# Fitting a minibinder to a HEPN AbiU2-like surface

The surface covered by the binder was mostly helical, with an aromatic and aliphatic centre and charged side chains around its rim. It belonged to a HEPN AbiU2-like domain-containing protein from Alphaproteobacteria, and the sequence used may represent a single domain. All structures here were predicted, and every binding outcome was computed from them rather than measured.

Target sequence: MDNQSTKIAEICECIDHSFGFLVWCDDFARRVDPDDLAFGLARGHELISHATRLHSFLALRKLDDFLSSKTTKADDLVATKLGLDVSEILSGKCFLTSNERQDINKGVAHLTKRLSLDADSEVELKAIVVRSIPIYKRLILELCNLDTSNEAEYWLNKTGKLVQWYNEVLGVAG

Starting binder, 80 residues: MIEVLKEALKQLEKLNKYNDSPVNVSIAYVRFLIDEVEKNPNEKTEKSVRKILEVILHQFSFMVDDDDELIKVLKDFLSQ

Here is the predicted structure of the unmutated complex.
Amino acid sequence: MDNQSTKIAEICECIDHSFGFLVWCDDFARRVDPDDLAFGLARGHELISHATRLHSFLALRKLDDFLSSKTTKADDLVATKLGLDVSEILSGKCFLTSNERQDINKGVAHLTKRLSLDADSEVELKAIVVRSIPIYKRLILELCNLDTSNEAEYWLNKTGKLVQWYNEVLGVAG
Amino acid sequence: MIEVLKEALKQLEKLNKYNDSPVNVSIAYVRFLIDEVEKNPNEKTEKSVRKILEVILHQFSFMVDDDDELIKVLKDFLSQ
Repeated sequence: MDNQSTKIAEICECIDHSFGFLVWCDDFARRVDPDDLAFGLARGHELISHATRLHSFLALRKLDDFLSSKTTKADDLVATKLGLDVSEILSGKCFLTSNERQDINKGVAHLTKRLSLDADSEVELKAIVVRSIPIYKRLILELCNLDTSNEAEYWLNKTGKLVQWYNEVLGVAG
Repeated sequence: MIEVLKEALKQLEKLNKYNDSPVNVSIAYVRFLIDEVEKNPNEKTEKSVRKILEVILHQFSFMVDDDDELIKVLKDFLSQ
């Protein structure tokens, strides 16, 4: 798979992973009362949820680097080097605010020391992901226009379906 | 119960061709279920297993056809 197709697959994976906590772990918490779980499983759920939440933030941070199109290396394939209309994709805004970027960086830097990313953090994962849905749709549309391998095209179609289903999952959670 | 969980794990691993978040998360849950059933085979553990498998079944209703082996395994177990 060429360098462009590899980057497209990586971006699709990041979009998928940014939904990981909200679609799977947070939805789990709305359907299962922790008091009903055996202790070891309640602890396992806490570990999986915390790790998945951090992974979702990391995915958002990687997407922010890609969309910011700031590069110190000529061979980095950021969004503008792929010919994407970043201003249109982002509606003239940044993907993450400076505070969001800083809070995510702090949370990720402490991952190996503590699973301690606080639910009271200024960074709110759901708000970022919901805000990102129209950005994801525009990004996927522009990526579909690039010259890609069949495998990258498969990832784009799969990721597009996931983005379309996100609001449906949130609707069924209530 | 262990045999159902091992079969569910096998089916989840077959679905994990593309390293999808819901498949990876479900694999992690099922591995914790197996470990807990082996350590503490009691009624509360069994109830916990059933609740977690119900959530996995619900989540996979978006991803696979109703005739997928994972769905069949989970529905058969949970109907008991």

The binder's helix 2 lay across target W24, F28, L41 and I48, and the loop before it reached target E13, D16, Y154 and W155. Alongside, helix 3 ran from target L37 and A38 past R31 to W165. Each step made several substitutions in the running best, initially this starting design.

## The paired helices

Introduced into the binder in step 1, F32Q, S48V and I52Y were a large setback for predicted binding. Binder F32 in helix 2 had packed against target G44 and I48. In helix 3, S48 had hydrogen-bonded to the backbone of target A38, and I52 had sat among target F28, L37 and L41. The variant could not be docked with confidence, so its contacts are unknown. Losing a hydroxyl, making one greasy contact polar and crowding another could each have hurt.

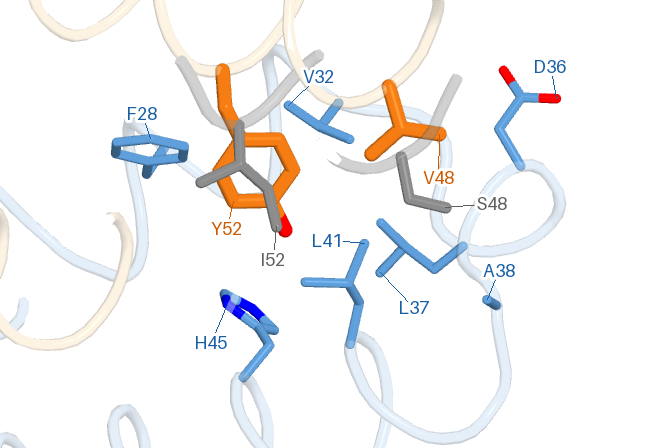
Binder I52Y and S48V near target F28, L37, A38 and L41, with old side chains gray, new ones orange and target residues blue. Each close-up shows one of several predicted models, with close polar atoms joined by dashes; the text goes by what most predictions agree on, which may be fewer bonds.

Following F62Y and M63L in step 2, the binder was predicted to bind about as strongly as before. At this end of helix 3, tyrosine kept the phenylalanine's contact with target W165 but not with V169. Leucine gave up the methionine's packing on target W24 and only grazed W165. The starting design remained the running best.

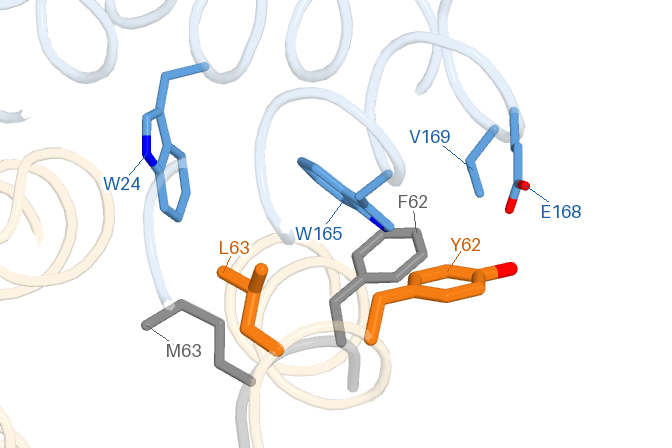
Binder F62Y and M63L beside target W24, W165, E168 and V169.

In step 3, the V49Y and Q59R variant's engagement with the target likely faded, according to the prediction. In helix 3, binder V49 had hardly reached target L41, whereas Q59 had packed on target W24 and hydrogen-bonded to its backbone. No reliable pose emerged. An arginine near target R31 might be unwelcome, but so might the added bulk at either position.

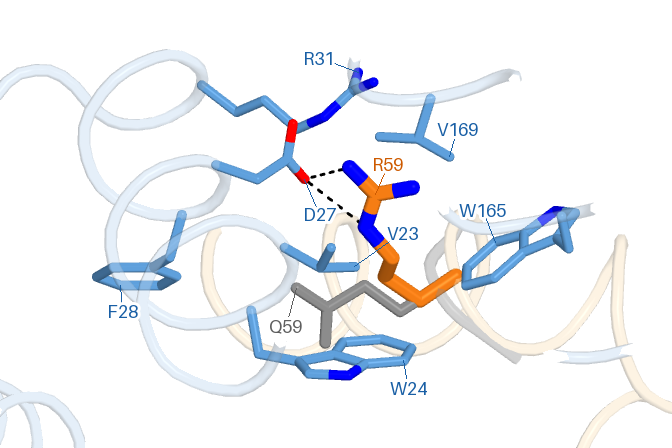
Binder Q59R among target W24, D27, F28, R31 and W165.

Step 4, P22V, L33M and K44E in the binder, greatly strengthened predicted binding. Each kept its partner: positions 22 and 33 in helix 2 still packed on target W24 and L41, and position 44 in helix 3 on target A38. Nearby, binder F32 moved from target I48 toward G40 and L41, and binder K51 lost its salt bridge to target D36. These small rearrangements did not explain so large a gain. All three substitutions were carried forward in the new running best.

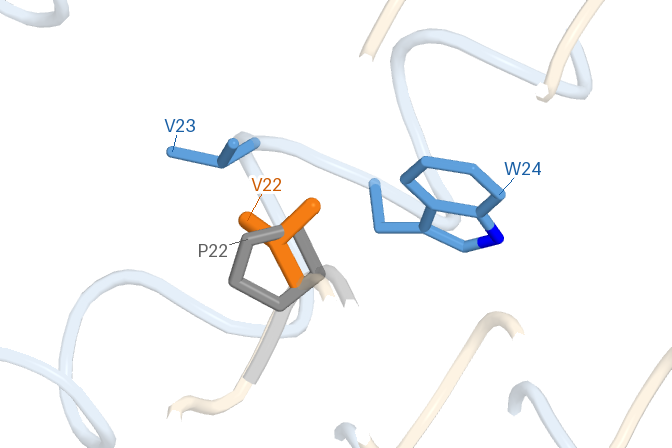
Binder P22V next to target V23 and W24.

## The loop and the face of helix 3

Introduced in step 5, N19M and V49F were a setback for modelled binding. In the binder's loop, methionine kept the backbone hydrogen bond to target H17 but could not replace the asparagine's bond to target E13. Phenylalanine at 49 made no more of target L41 than valine had. The lost polar contact seemed the likelier cost.

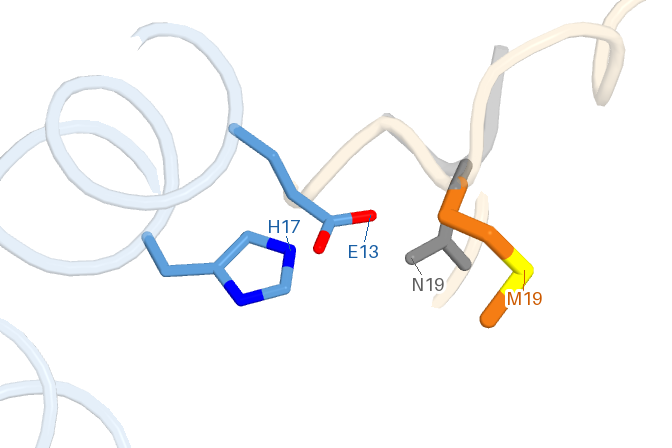
Binder N19M beside target E13 and H17.

Following V25T, T45Y and V55L in step 6, the binder was expected to bind more weakly. Threonine at 25 in helix 2 kept target W24 but lost T52, and leucine at 55 in helix 3 kept target W24 and F28 but lost R31. Tyrosine at 45 did reach target A38 and L41, yet binder E44 and I52, respectively, lost those same partners. The larger side chains may have displaced existing packing instead of adding to it.

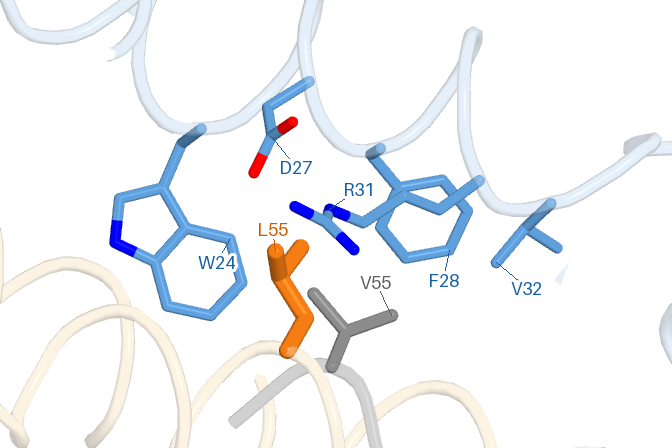
Binder V55L against target W24, F28 and R31.

In step 7, the T45A and F60L variant's predicted engagement remained roughly steady. Both positions lay in helix 3: residue 45 only brushed target A38 and L41 in either form, and residue 60 had no consistent partner. Binder F32 returned to target I48 and binder K51 regained target D36, suggesting that those shifts had mattered little in step 4. The running best was unchanged.

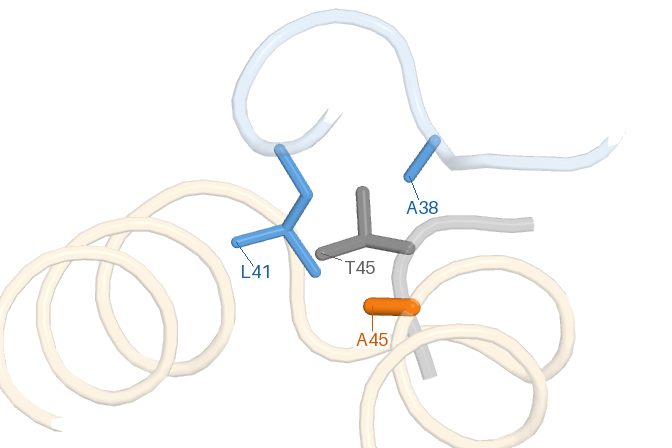
Binder T45A near target A38 and L41.

Step 8, S21D, F32Y and V55A in the binder, sharply weakened predicted binding. Binder S21, at the start of helix 2, had hydrogen-bonded to target D16 and packed against D16, H17 and G20. Aspartate bonded to H17 but brought a negative charge close to target E13 and D16, and binder N19 lost its hydrogen bonds. Tyrosine at 32 bonded to the backbone of target G40, while alanine at 55 kept only target F28. Charge repulsion was a plausible cause, though it was not isolated.

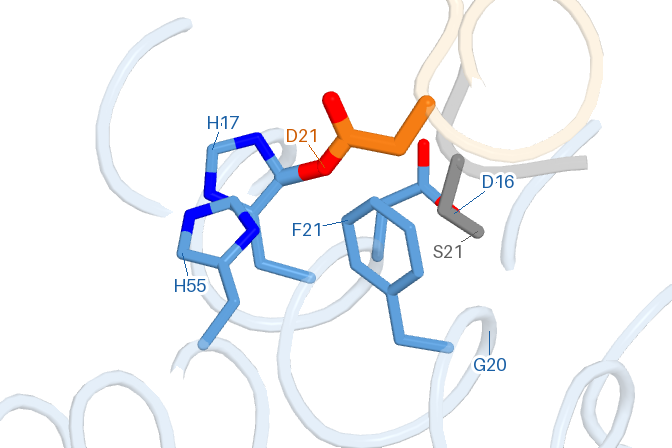
Binder S21D among target D16, H17, G20 and F21.

Introduced together in step 9, V55A and M63L were an improvement for computed binding. Alanine let go of target W24 but kept F28 and R31. Where the methionine had merely skimmed target K158, leucine packed against K158 and W165, and its backbone hydrogen-bonded to target K161. A smaller residue at 55 may have let the end of helix 3 settle, which would fit M63L having brought no evident gain in step 2. Both were carried forward, and the result suggested that V55A had not itself caused the loss in step 8.

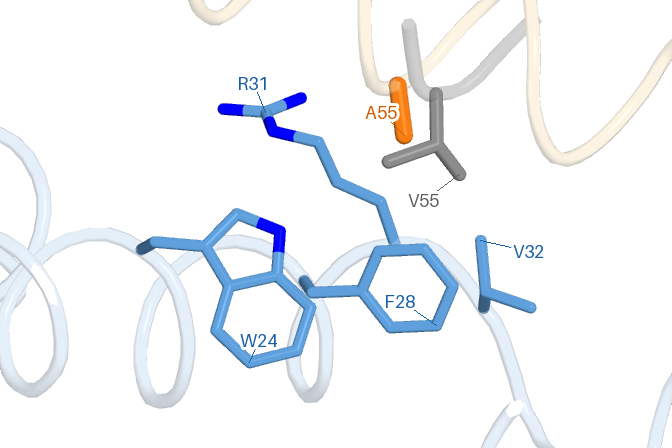
Binder V55A facing target W24, F28 and R31.

## Around target D16 and W24

Following S21T, E44L and Q59H in step 10, the binder was predicted to bind more weakly. Threonine still hydrogen-bonded to target D16 but lost the serine's close packing from D16 to F21, and binder N19 and D20 lost their bonds to target E13 and Y154. Leucine at 44 still touched target A38. Histidine at 59 kept the glutamine's bond to target D27, trading target W165 for V23 and W24. Even an extra methyl at 21 may have been enough to unseat the loop.

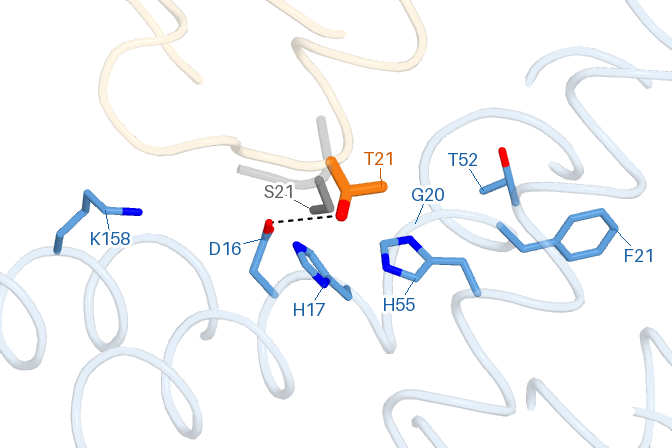
Binder S21T beside target D16, H17, G20 and F21.

In step 11, the Y18K and Q59Y variant's modelled engagement likely faded. Lysine in the loop kept the tyrosine's partners, target E151, Y154 and W155, and added a salt bridge to E151, although a flexible chain probably covers aromatic rings less well. Tyrosine at 59 packed on target V23, W24 and W165 but lost the bond to D27, and binder L63 came off target W165. Either substitution could have been responsible.

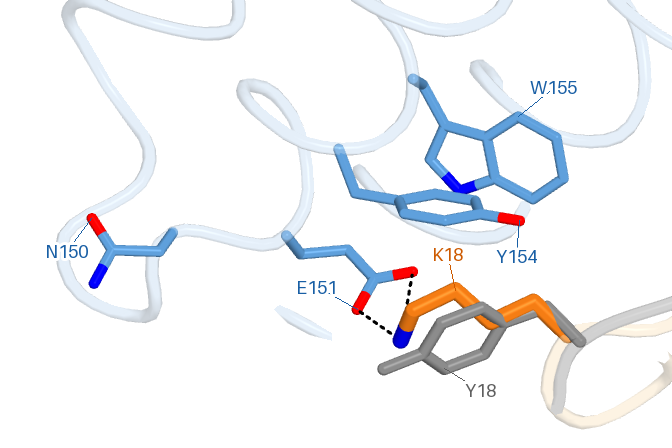
Binder Y18K against target E151, Y154 and W155.

Step 12, V25L, Y29L and Q59Y in the binder, greatly weakened predicted binding. In the middle of helix 2, Y29 had spanned target W24, F28, H45 and I48 and hydrogen-bonded to H45; leucine scarcely reached I48. Leucine at 25 left target W24 and T52 for I48, and tyrosine at 59 again lacked the bond to target D27. With binder N19 also losing its hydrogen bonds, the central packing and the loop appeared to have loosened together.

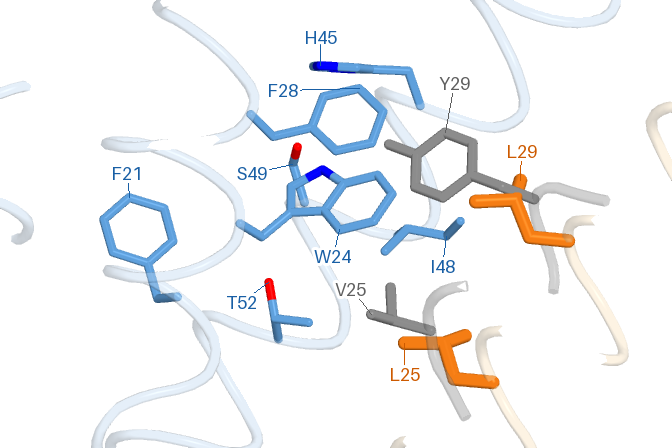
Binder Y29L and V25L among target W24, F28, H45, I48 and T52.

Introduced in step 13, S21P, H58R and K75R were a large setback for predicted binding. Proline, with neither a hydroxyl nor a backbone NH, lost the hydrogen bonds to target D16, and binder N19 again lost target E13 and H17. Arginine at 58 in helix 3 formed a salt bridge with target D27, but replaced the histidine's bond to target R31 with a close like charge. Position 75 in helix 4 stayed out of the interface, leaving the other two as the likely causes.

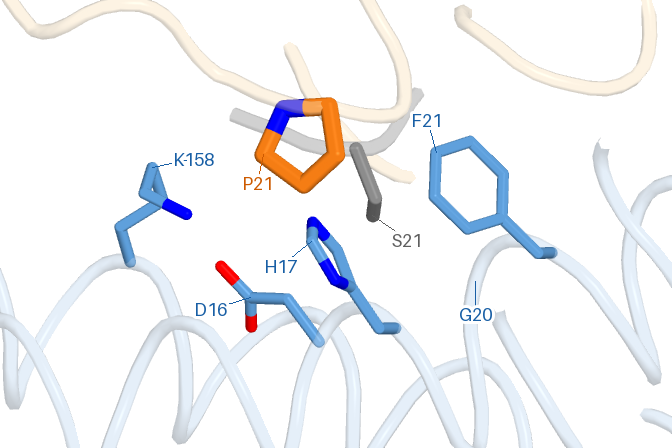
Binder S21P next to target D16, H17, G20 and F21.

## The aromatic centre and the W165 edge

Following Y29M and F62Y in step 14, the binder was predicted to bind more strongly. Methionine gave up the hydrogen bond to target H45 but, unlike leucine, kept the packing on target W24, F28, H45 and I48, so reach seemed to matter more than the hydroxyl. Tyrosine at 62 kept target W165 and E168 and added hydrogen bonds to target R30 and E168, which it had not made in step 2. Binder H58 lost its bond to target R31. The pair was carried forward as the running best.

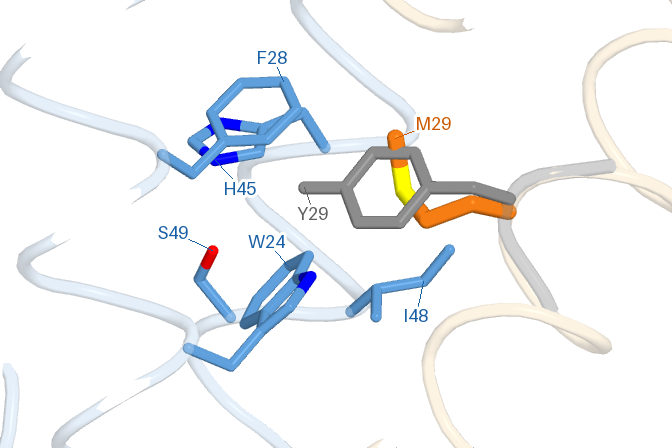
Binder Y29M among target W24, F28, H45 and I48.

In step 15, the M29Y, Q59A and Y62F variant's predicted engagement stayed about level. Tyrosine at 29 recovered its bond to target H45, and phenylalanine at 62 lost those to target R30 and E168. Alanine at 59 packed on target W24 and W165 without the glutamine's bonds to W24 and D27. Since this was simply the step 9 design with Q59A, those bonds appeared dispensable, and the earlier trouble at 59 may have come from bulk. The running best was retained.

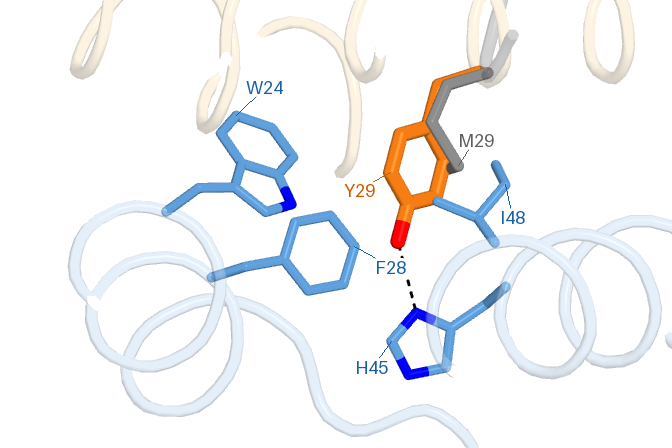
Binder M29Y facing target W24, F28, H45 and I48.

## What this target wants

The best design overall came from step 14 and carried P22V, Y29M, L33M, K44E, V55A, F62Y and M63L. Its interface was modelled with confidence, and its predicted binding was far better than that of the start.

Final binder: MIEVLKEALKQLEKLNKYNDSVVNVSIAMVRFMIDEVEKNPNEETEKSVRKILEAILHQFSYLVDDDDELIKVLKDFLSQ

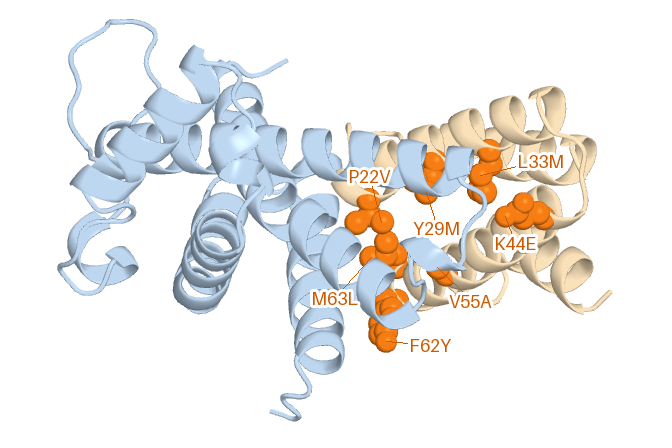
The whole final complex, with the target pale blue, the binder pale orange and side chains that differ from the start as orange spheres.

The predictions favored hydrophobic coverage of target W24, F28, L41 and I48 by binder V22, V25, F32, M33 and I52, with a far-reaching methionine or tyrosine at 29. In helix 3, they favored alanine at 55 paired with leucine at 63, glutamine or alanine at 59, and an aromatic ring at 62 against target W165. At the rim, they favored binder Y18 on target Y154 and W155, N19 bonded to target E13, and a small, neutral S21 against target D16.

Designs fared worse in the predictions whenever they replaced binder S21, enlarged positions 49, 55 or 59, or put leucine at 29, and new salt bridges did not rescue the variants at 18 and 58. Because substitutions came in groups, these preferences are inferences, but they point toward keeping the loop's hydrogen bonds and avoiding extra bulk or like charges against the target.